The surface that this nanobody covers on its target, a putative hydrolase from Photorhabdus, is mostly helical, with a loop at one edge. It mixes aromatic and aliphatic side chains with a few polar ones.

Target sequence: MYRWYLEAKIVQDADRLDALGAIGIARCIQVGMTFNSQLYSEIDPFCVDRIPDDKMYIVDHFYTKLFQLPETMLTEAGKNEASKRVLYMSGYLAQLNSEIQ

Starting nanobody: QVQLQESGGGLVQAGGSLRLSCTYSGQTVSLYDTGWFRQAPGKERETVATIIAFSRYAQYADAVKGRFTISRDNAKDTVYLEMNSLKPEDTAVYYCASADAGRGPEGYDNWGQGTQVTVSS

The two are predicted to dock like this:
Amino acid sequence: MYRWYLEAKIVQDADRLDALGAIGIARCIQVGMTFNSQLYSEIDPFCVDRIPDDKMYIVDHFYTKLFQLPETMLTEAGKNEASKRVLYMSGYLAQLNSEIQ
Amino acid sequence: QVQLQESGGGLVQAGGSLRLSCTYSGQTVSLYDTGWFRQAPGKERETVATIIAFSRYAQYADAVKGRFTISRDNAKDTVYLEMNSLKPEDTAVYYCASADAGRGPEGYDNWGQGTQVTVSS
């Protein structure tokens, strides 16, 4: 009984991890293309001074949802992997920043 | 390179609070991962809390969860560590450090001078 509750937590964490890291970025962009969203705001690409709008801007989805996901993980292994993937996504944003300057 | 200046350390009674500040000079704070680290005499330096570049995602050592909060103020180019419910075990020199985004825990190669926090019983 107790072990299948743990296995359900592992499965849920795995599903959420698919939204993070390299695969998560790729899927975020794919979804945004389907809705003809812009990649980022030219005025404030990284939501420093504005409320994120992930219907309008693909990158805003990082802020409205994806960066919240590590806190939703149910296992320590899930939290650790989510943290690693968020670090990768932060590096992606840093590279994007250098390219749009 | 990025220059970091810590402030806010001092002597406090157990159960008390302090706020440490780590101010960036000449660079935008959100471009870097920022961490708070501490070292007590005779012990190895340990991670206390980190906040990730281009995000508000923060991580904490187990020993400080629920008591300490890391935050970033982009307007002041400053990272804070709010320390509440302080214990004598929190006594240490506290350092802030920065890493280029995406480098991970091994990328903290830029360090402040440190600030002493002493918690008396």

Numbering runs sequentially along each chain, without an antibody scheme. At the start, the binder's main contacts come from CDR2, through A53, F54, S55, Y57 and Q59. Each mutant is compared with the reference, the best design so far, which is initially the starting nanobody. Every structure here, and every gain, loss or tie, is computed rather than measured.

What happens with F54L/Y57D in CDR2? The mutant is predicted to bind far worse. In the reference, binder F54 lies against target F46, L93, A94 and N97, and its backbone hydrogen-bonds to target Y63. Binder Y57 covers target P70, S83 and V86 and hydrogen-bonds to S83. The mutant cannot be placed reliably. Losing both rings probably strips away much nonpolar contact, but the blame cannot be divided between the changes.

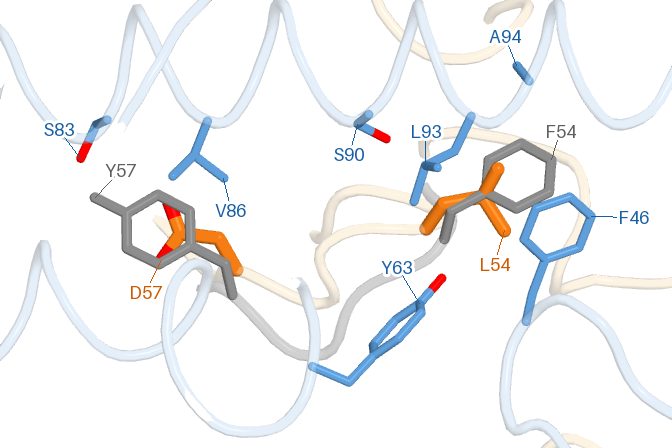
F54L/Y57D near target F46, Y63, S83, V86 and L93, with old side chains gray, new ones orange and target residues blue. In every panel, a dashed line is a polar contact in that particular model; a bond that most other predictions lack is treated as absent in the text.

How does F54W fare? It is computed to be strongly unfavorable. Tryptophan keeps position 54 aromatic, yet the packing against target F46, L93 and A94 gives way to an uncertain binding mode. Aromatic character is evidently not enough, and the larger indole may not fit where a phenyl ring does.

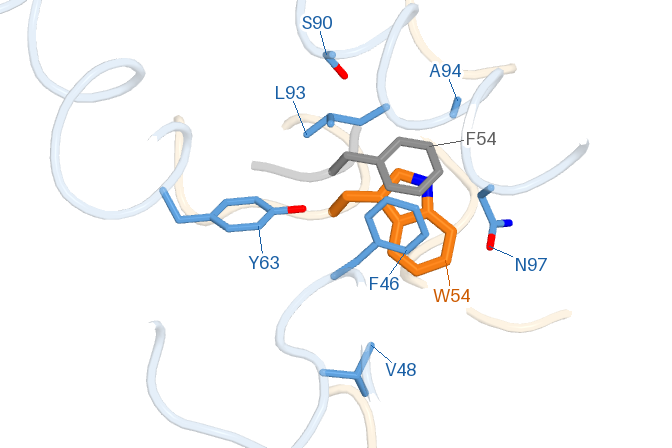
F54W with target F46, Y63, L93, A94 and N97.

What about the neighboring position, with S55R? The modelled interface deteriorates sharply. The binder's small serine rests against target F67, whereas the arginine mutant finds no dependable placement. A long, charged side chain may be hard to accommodate so close to that ring.

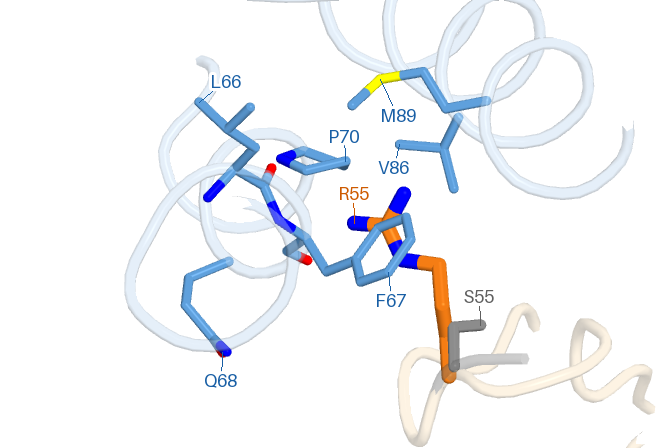
S55R laid onto the reference pose, near target L66, F67 and V86.

What does A53Q/F54N do to CDR2? The pair is predicted to be very harmful. Binder A53 has a backbone hydrogen bond to target S90, and F54 sits in the patch around target F46 and L93. With amides at both positions, no convincing complex emerges. Asparagine is probably a poor substitute for the ring, and the effect of glutamine alone is unknown.

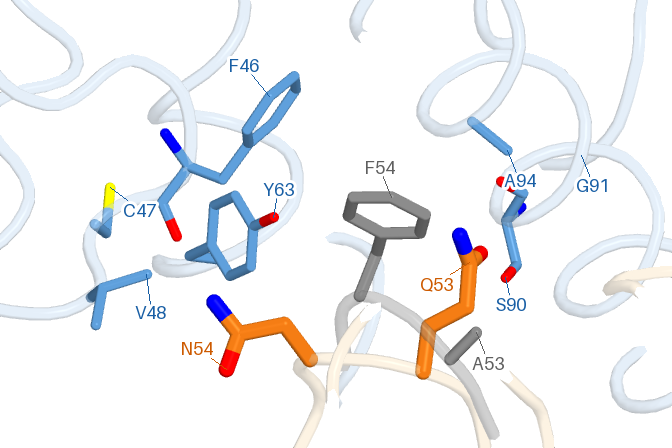
A53Q/F54N laid onto the reference pose, near target F46, Y63, S90 and A94.

In CDR3, what is the effect of A101L? It is computed to be highly unfavorable. Binder A101 only brushes target S90, G91 and A94, and with leucine the binder's position becomes uncertain. These target residues are small, so the loop may already lie too near the helix to admit more bulk.

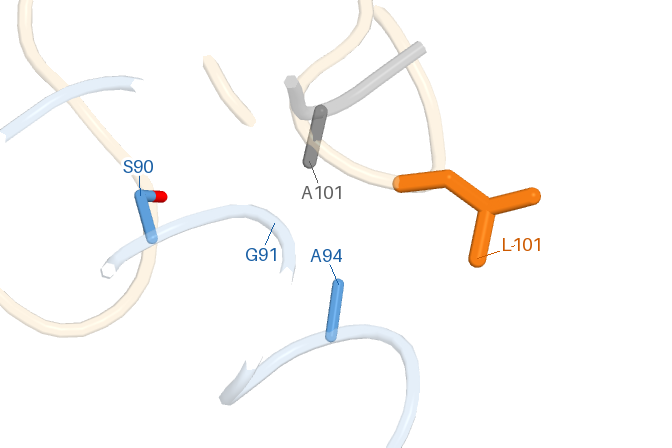
A101L beside target S90, G91 and A94.

How does the loop respond to G102H? The mutant is predicted to bind much worse. Binder G102 grazes target L87 and G91, and the histidine version has no trustworthy arrangement on the target. Glycine allows both close approach and unusual backbone angles, and either could matter here.

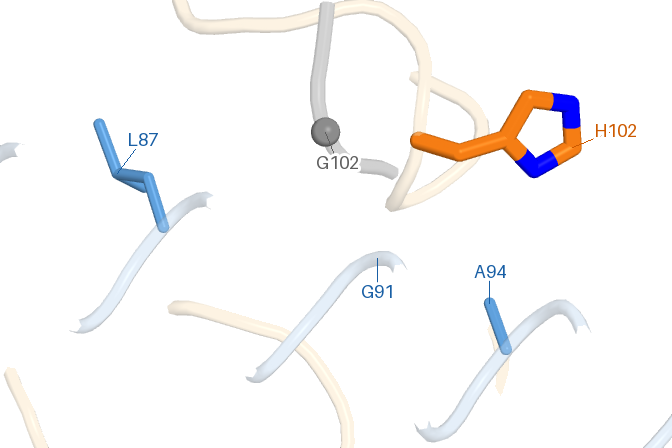
G102H beside target L87, G91 and A94.

And G104R, further along CDR3? The modelled interface deteriorates severely. The glycine makes only slight contact with target L87, but the arginine mutant cannot be positioned with confidence. So light a contact does not explain the loss, which may instead involve the shape of the loop.

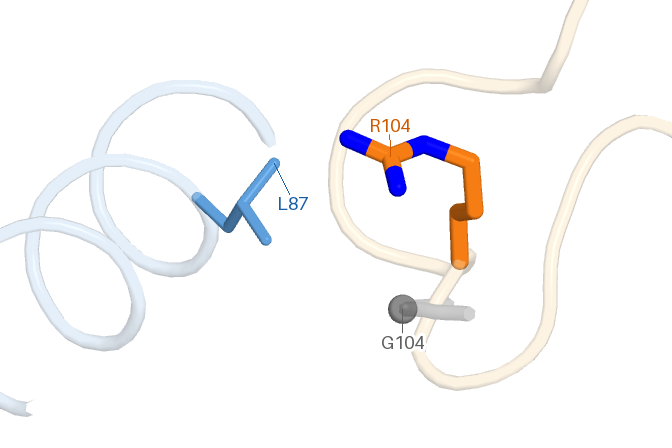
G104R next to target L87.

Back in CDR2, what follows from F54P? This change is predicted to be very harmful. Proline removes the ring that meets target F46, L93, A94 and N97, and it restricts the backbone that hydrogen-bonds to target Y63. Either could explain why no well-defined complex is found.

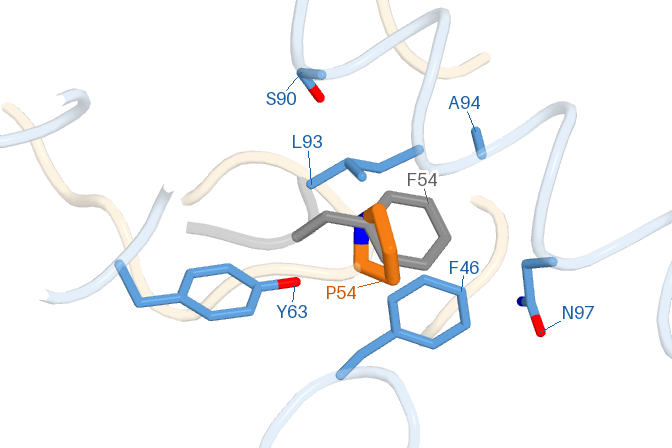
F54P with target F46, Y63, L93, A94 and N97.

What does G102I bring? It is computed to be strongly unfavorable. Isoleucine might seem a natural partner for target L87, which the glycine skims along with G91, but the binding mode becomes unreliable. Both histidine and isoleucine fare badly, suggesting that space or backbone freedom matters more than polarity.

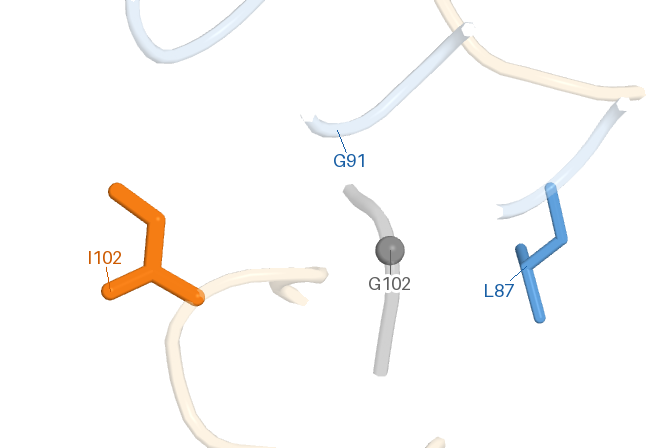
G102I laid onto the reference pose, beside target L87 and G91.

How does F54Q compare with the reference? It is predicted to bind far worse, and its placement is unresolved. Glutamine is flexible and polar, with no flat hydrophobic face to offer target F46 and L93. Together with the tryptophan and proline mutants, this suggests a site that needs both the shape and the chemistry of phenylalanine.

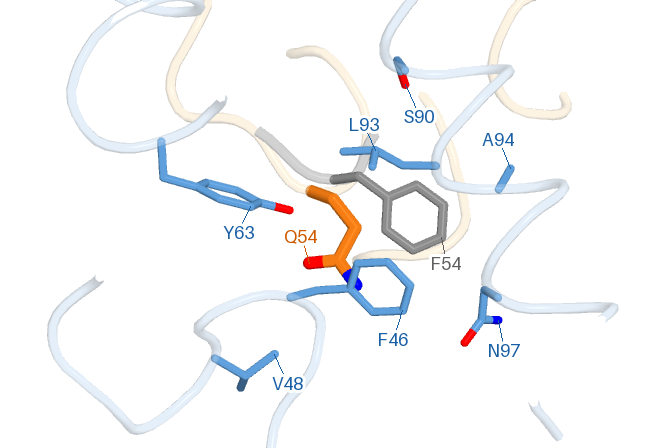
F54Q laid onto the reference pose, with target F46, Y63, L93, A94 and N97.

What comes of S55T? The modelled interface improves, and this mutant becomes the reference. Threonine stays against target F67, as serine did, and binder I52 now settles against target L87. Unlike arginine, threonine adds only a methyl group and keeps the hydroxyl, which may snug up the fit or steady CDR2 without crowding it.

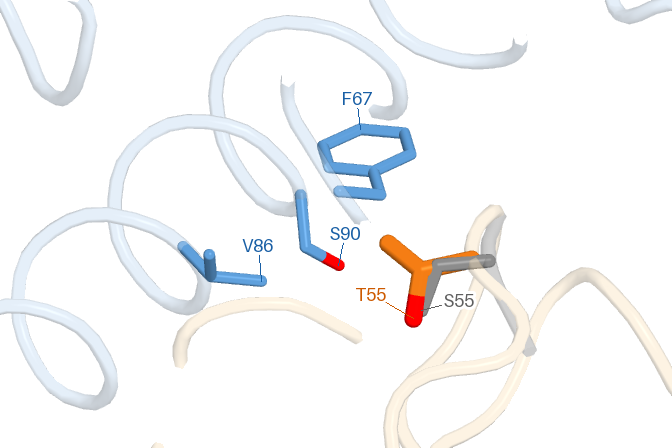
S55T with target F67, V86 and S90.

With T55 in place, what does G104E do? It is computed to be unfavorable. The glycine's faint contact with target L87 disappears, and glutamate finds no lasting partner. Since both charges do worse than glycine here, the loop may need its flexibility, or the nonpolar neighborhood may not suit charged groups.

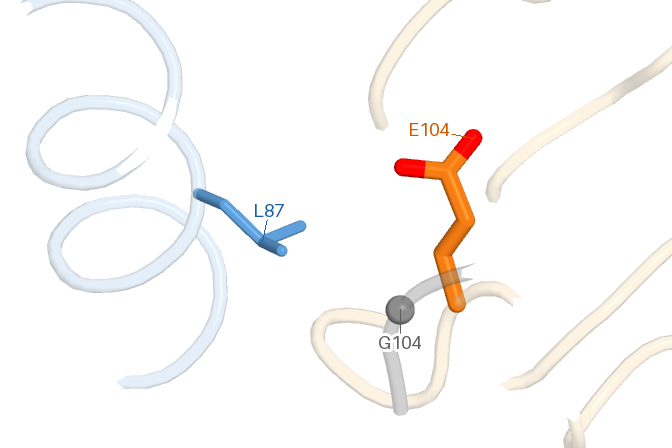
G104E next to target L87.

What if both glycines change, in G102T/G104F? The combination is predicted to be very harmful. Their light contacts, with target L87 and G91 for G102 and with L87 for G104, are replaced by an ill-defined binding mode. This agrees with the single mutants at both positions, although it isolates neither threonine nor phenylalanine.

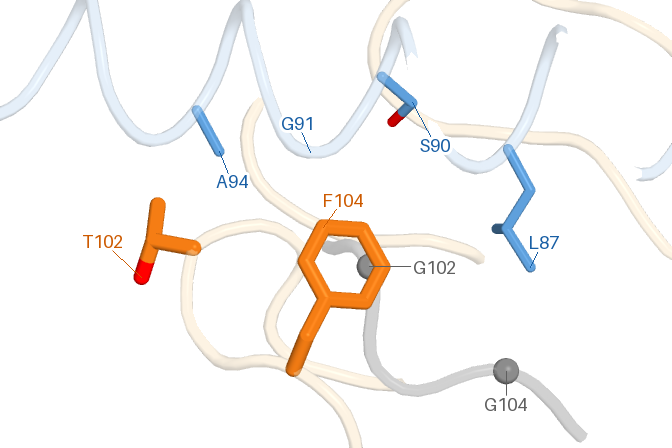
G102T/G104F laid onto the reference pose, near target L87, S90, G91 and A94.

Does I52V in CDR2 make a difference? It is predicted to be harmless, with no clear gain, so the reference keeps isoleucine. Valine leans on target L87 just as isoleucine does. Both are branched and hydrophobic, and the extra carbon appears to contribute little.

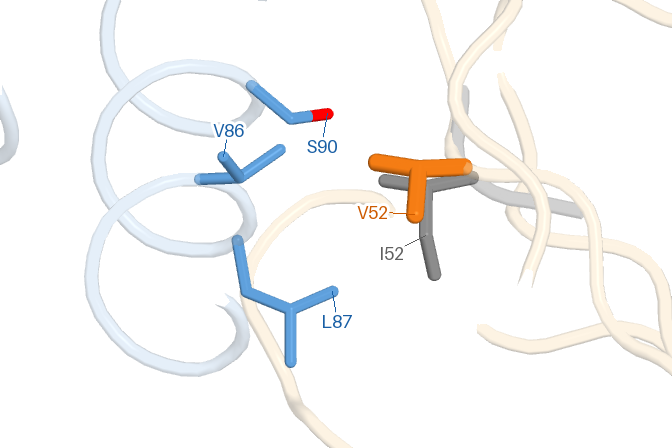
I52V with target V86, L87 and S90.

In CDR1, how does S30R fare? The mutant is predicted to bind better and takes over as the reference, carrying T55 with it. Serine has no consistent contact with the target, while arginine reaches far enough to brush target F46, V48 and N97. No salt bridge appears, so the benefit may come from length, which extends the interface toward the target's loop.

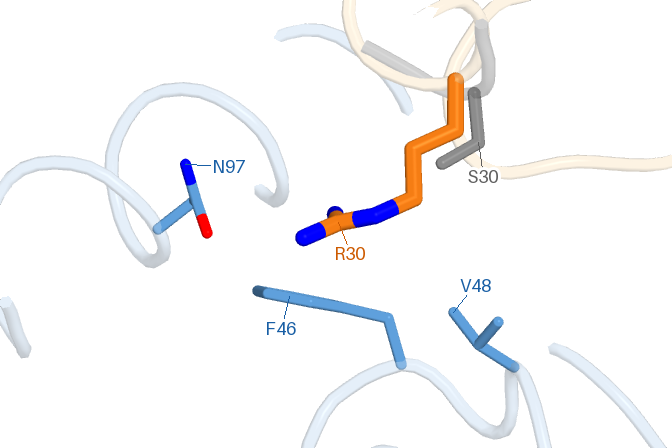
S30R with target F46, V48 and N97.

What is the result of L31F/G102L, spanning CDR1 and CDR3? The modelled interface deteriorates greatly. Binder L31 lightly meets target N97, and G102 skims target L87 and G91, but the bulkier pair leaves the complex poorly determined. Earlier mutants make position 102 the likelier cause, though L31F is not tested alone.

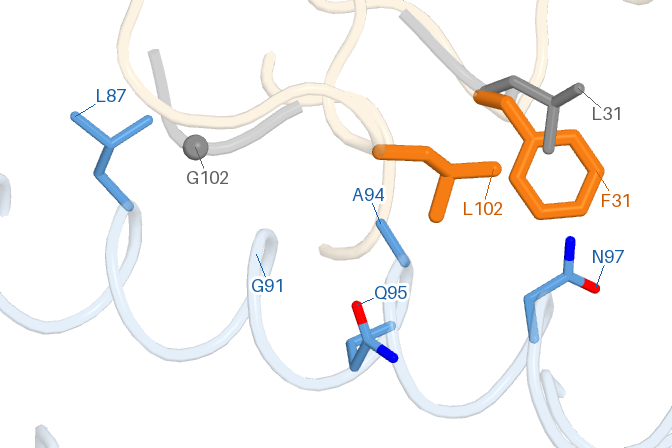
L31F/G102L laid onto the reference pose, near target L87, G91, A94 and N97.

What happens when D33S in CDR1 accompanies I52V? The pair is computed to be favorable, and both changes enter the reference. Beforehand, binder D33 and I52 each only graze target L87 and S90. Afterward, S33 retains a light touch on L87, while V52 sits firmly against it. Target S90 also switches hydrogen-bond partners, from the backbone of binder A53 to that of G102.

Removing a charge beside target L87 and trimming both side chains may let CDR3 settle closer. I52V alone was neutral in an earlier reference, which points toward D33S or the combination, but no mutant isolates D33S.

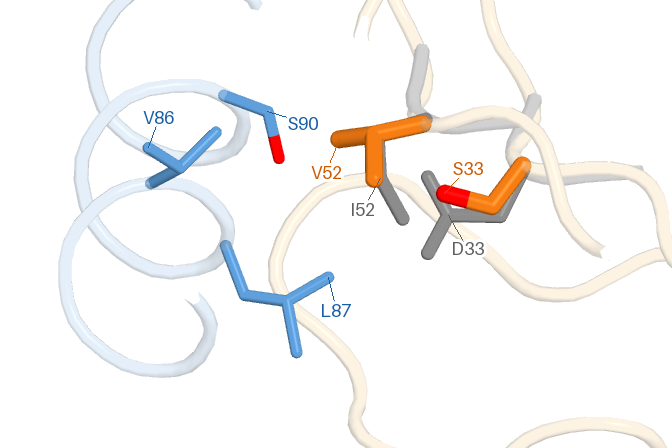
D33S/I52V with target V86, L87 and S90.

Against this reference, what does A101Y do? It is predicted to be very harmful. Alanine's slight contacts with target S90, G91 and A94 give way to an uncertain placement. As with leucine, the likely problem is too much bulk where CDR3 passes the helix.

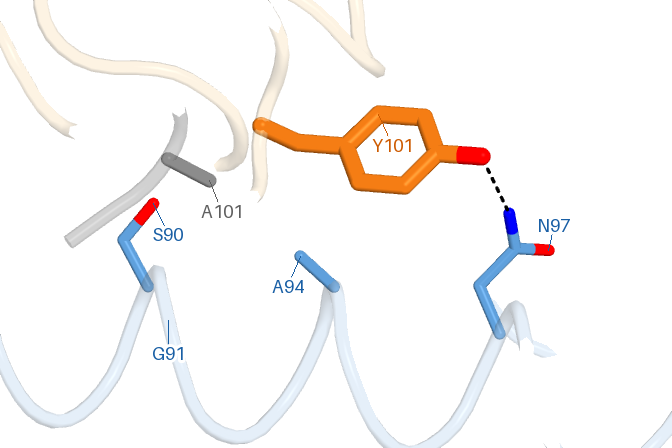
A101Y beside target S90, G91, A94 and N97.

The best design overall is S30R/D33S/I52V/S55T. It is predicted to bind far better than the starting nanobody, and its interface is modelled with confidence.

Final sequence: QVQLQESGGGLVQAGGSLRLSCTYSGQTVRLYSTGWFRQAPGKERETVATIVAFTRYAQYADAVKGRFTISRDNAKDTVYLEMNSLKPEDTAVYYCASADAGRGPEGYDNWGQGTQVTVSS

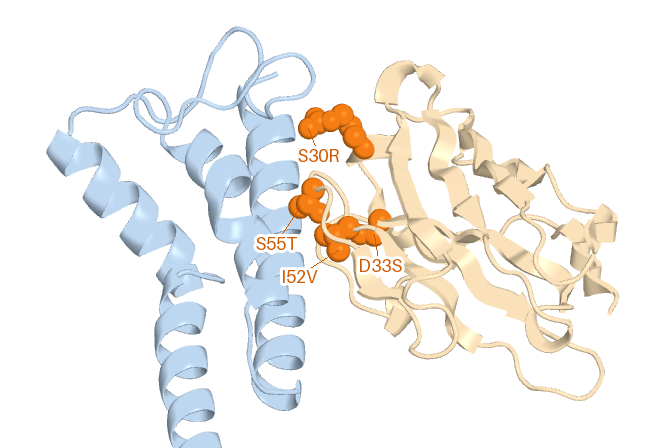
The whole final complex, with the target pale blue, the binder pale orange and the side chains that differ from the start as orange spheres.

For this target, the predictions favor an interface built on CDR2. Binder position 54 needs phenylalanine against target F46, L93, A94 and N97, with its backbone hydrogen-bonded to target Y63. Binder Y57 covers target P70, S83 and V86, and both it and Q59 hydrogen-bond to S83, although neither is tested alone. Position 55 prefers compact threonine against target F67, and position 52 takes a branched hydrophobic residue against target L87.

In CDR1, the predictions favor arginine at 30, which rests on target V48 in the final model, and serine at 33 when paired with V52. In CDR3, they favor staying small, with alanine at 101 and glycine at 102 and 104, and the G102 backbone hydrogen-bonded to target S90. The changes to avoid are replacing F54, putting a long charged side chain at 55, and adding bulk or charge at those CDR3 positions, where a light contact should not be mistaken for spare room.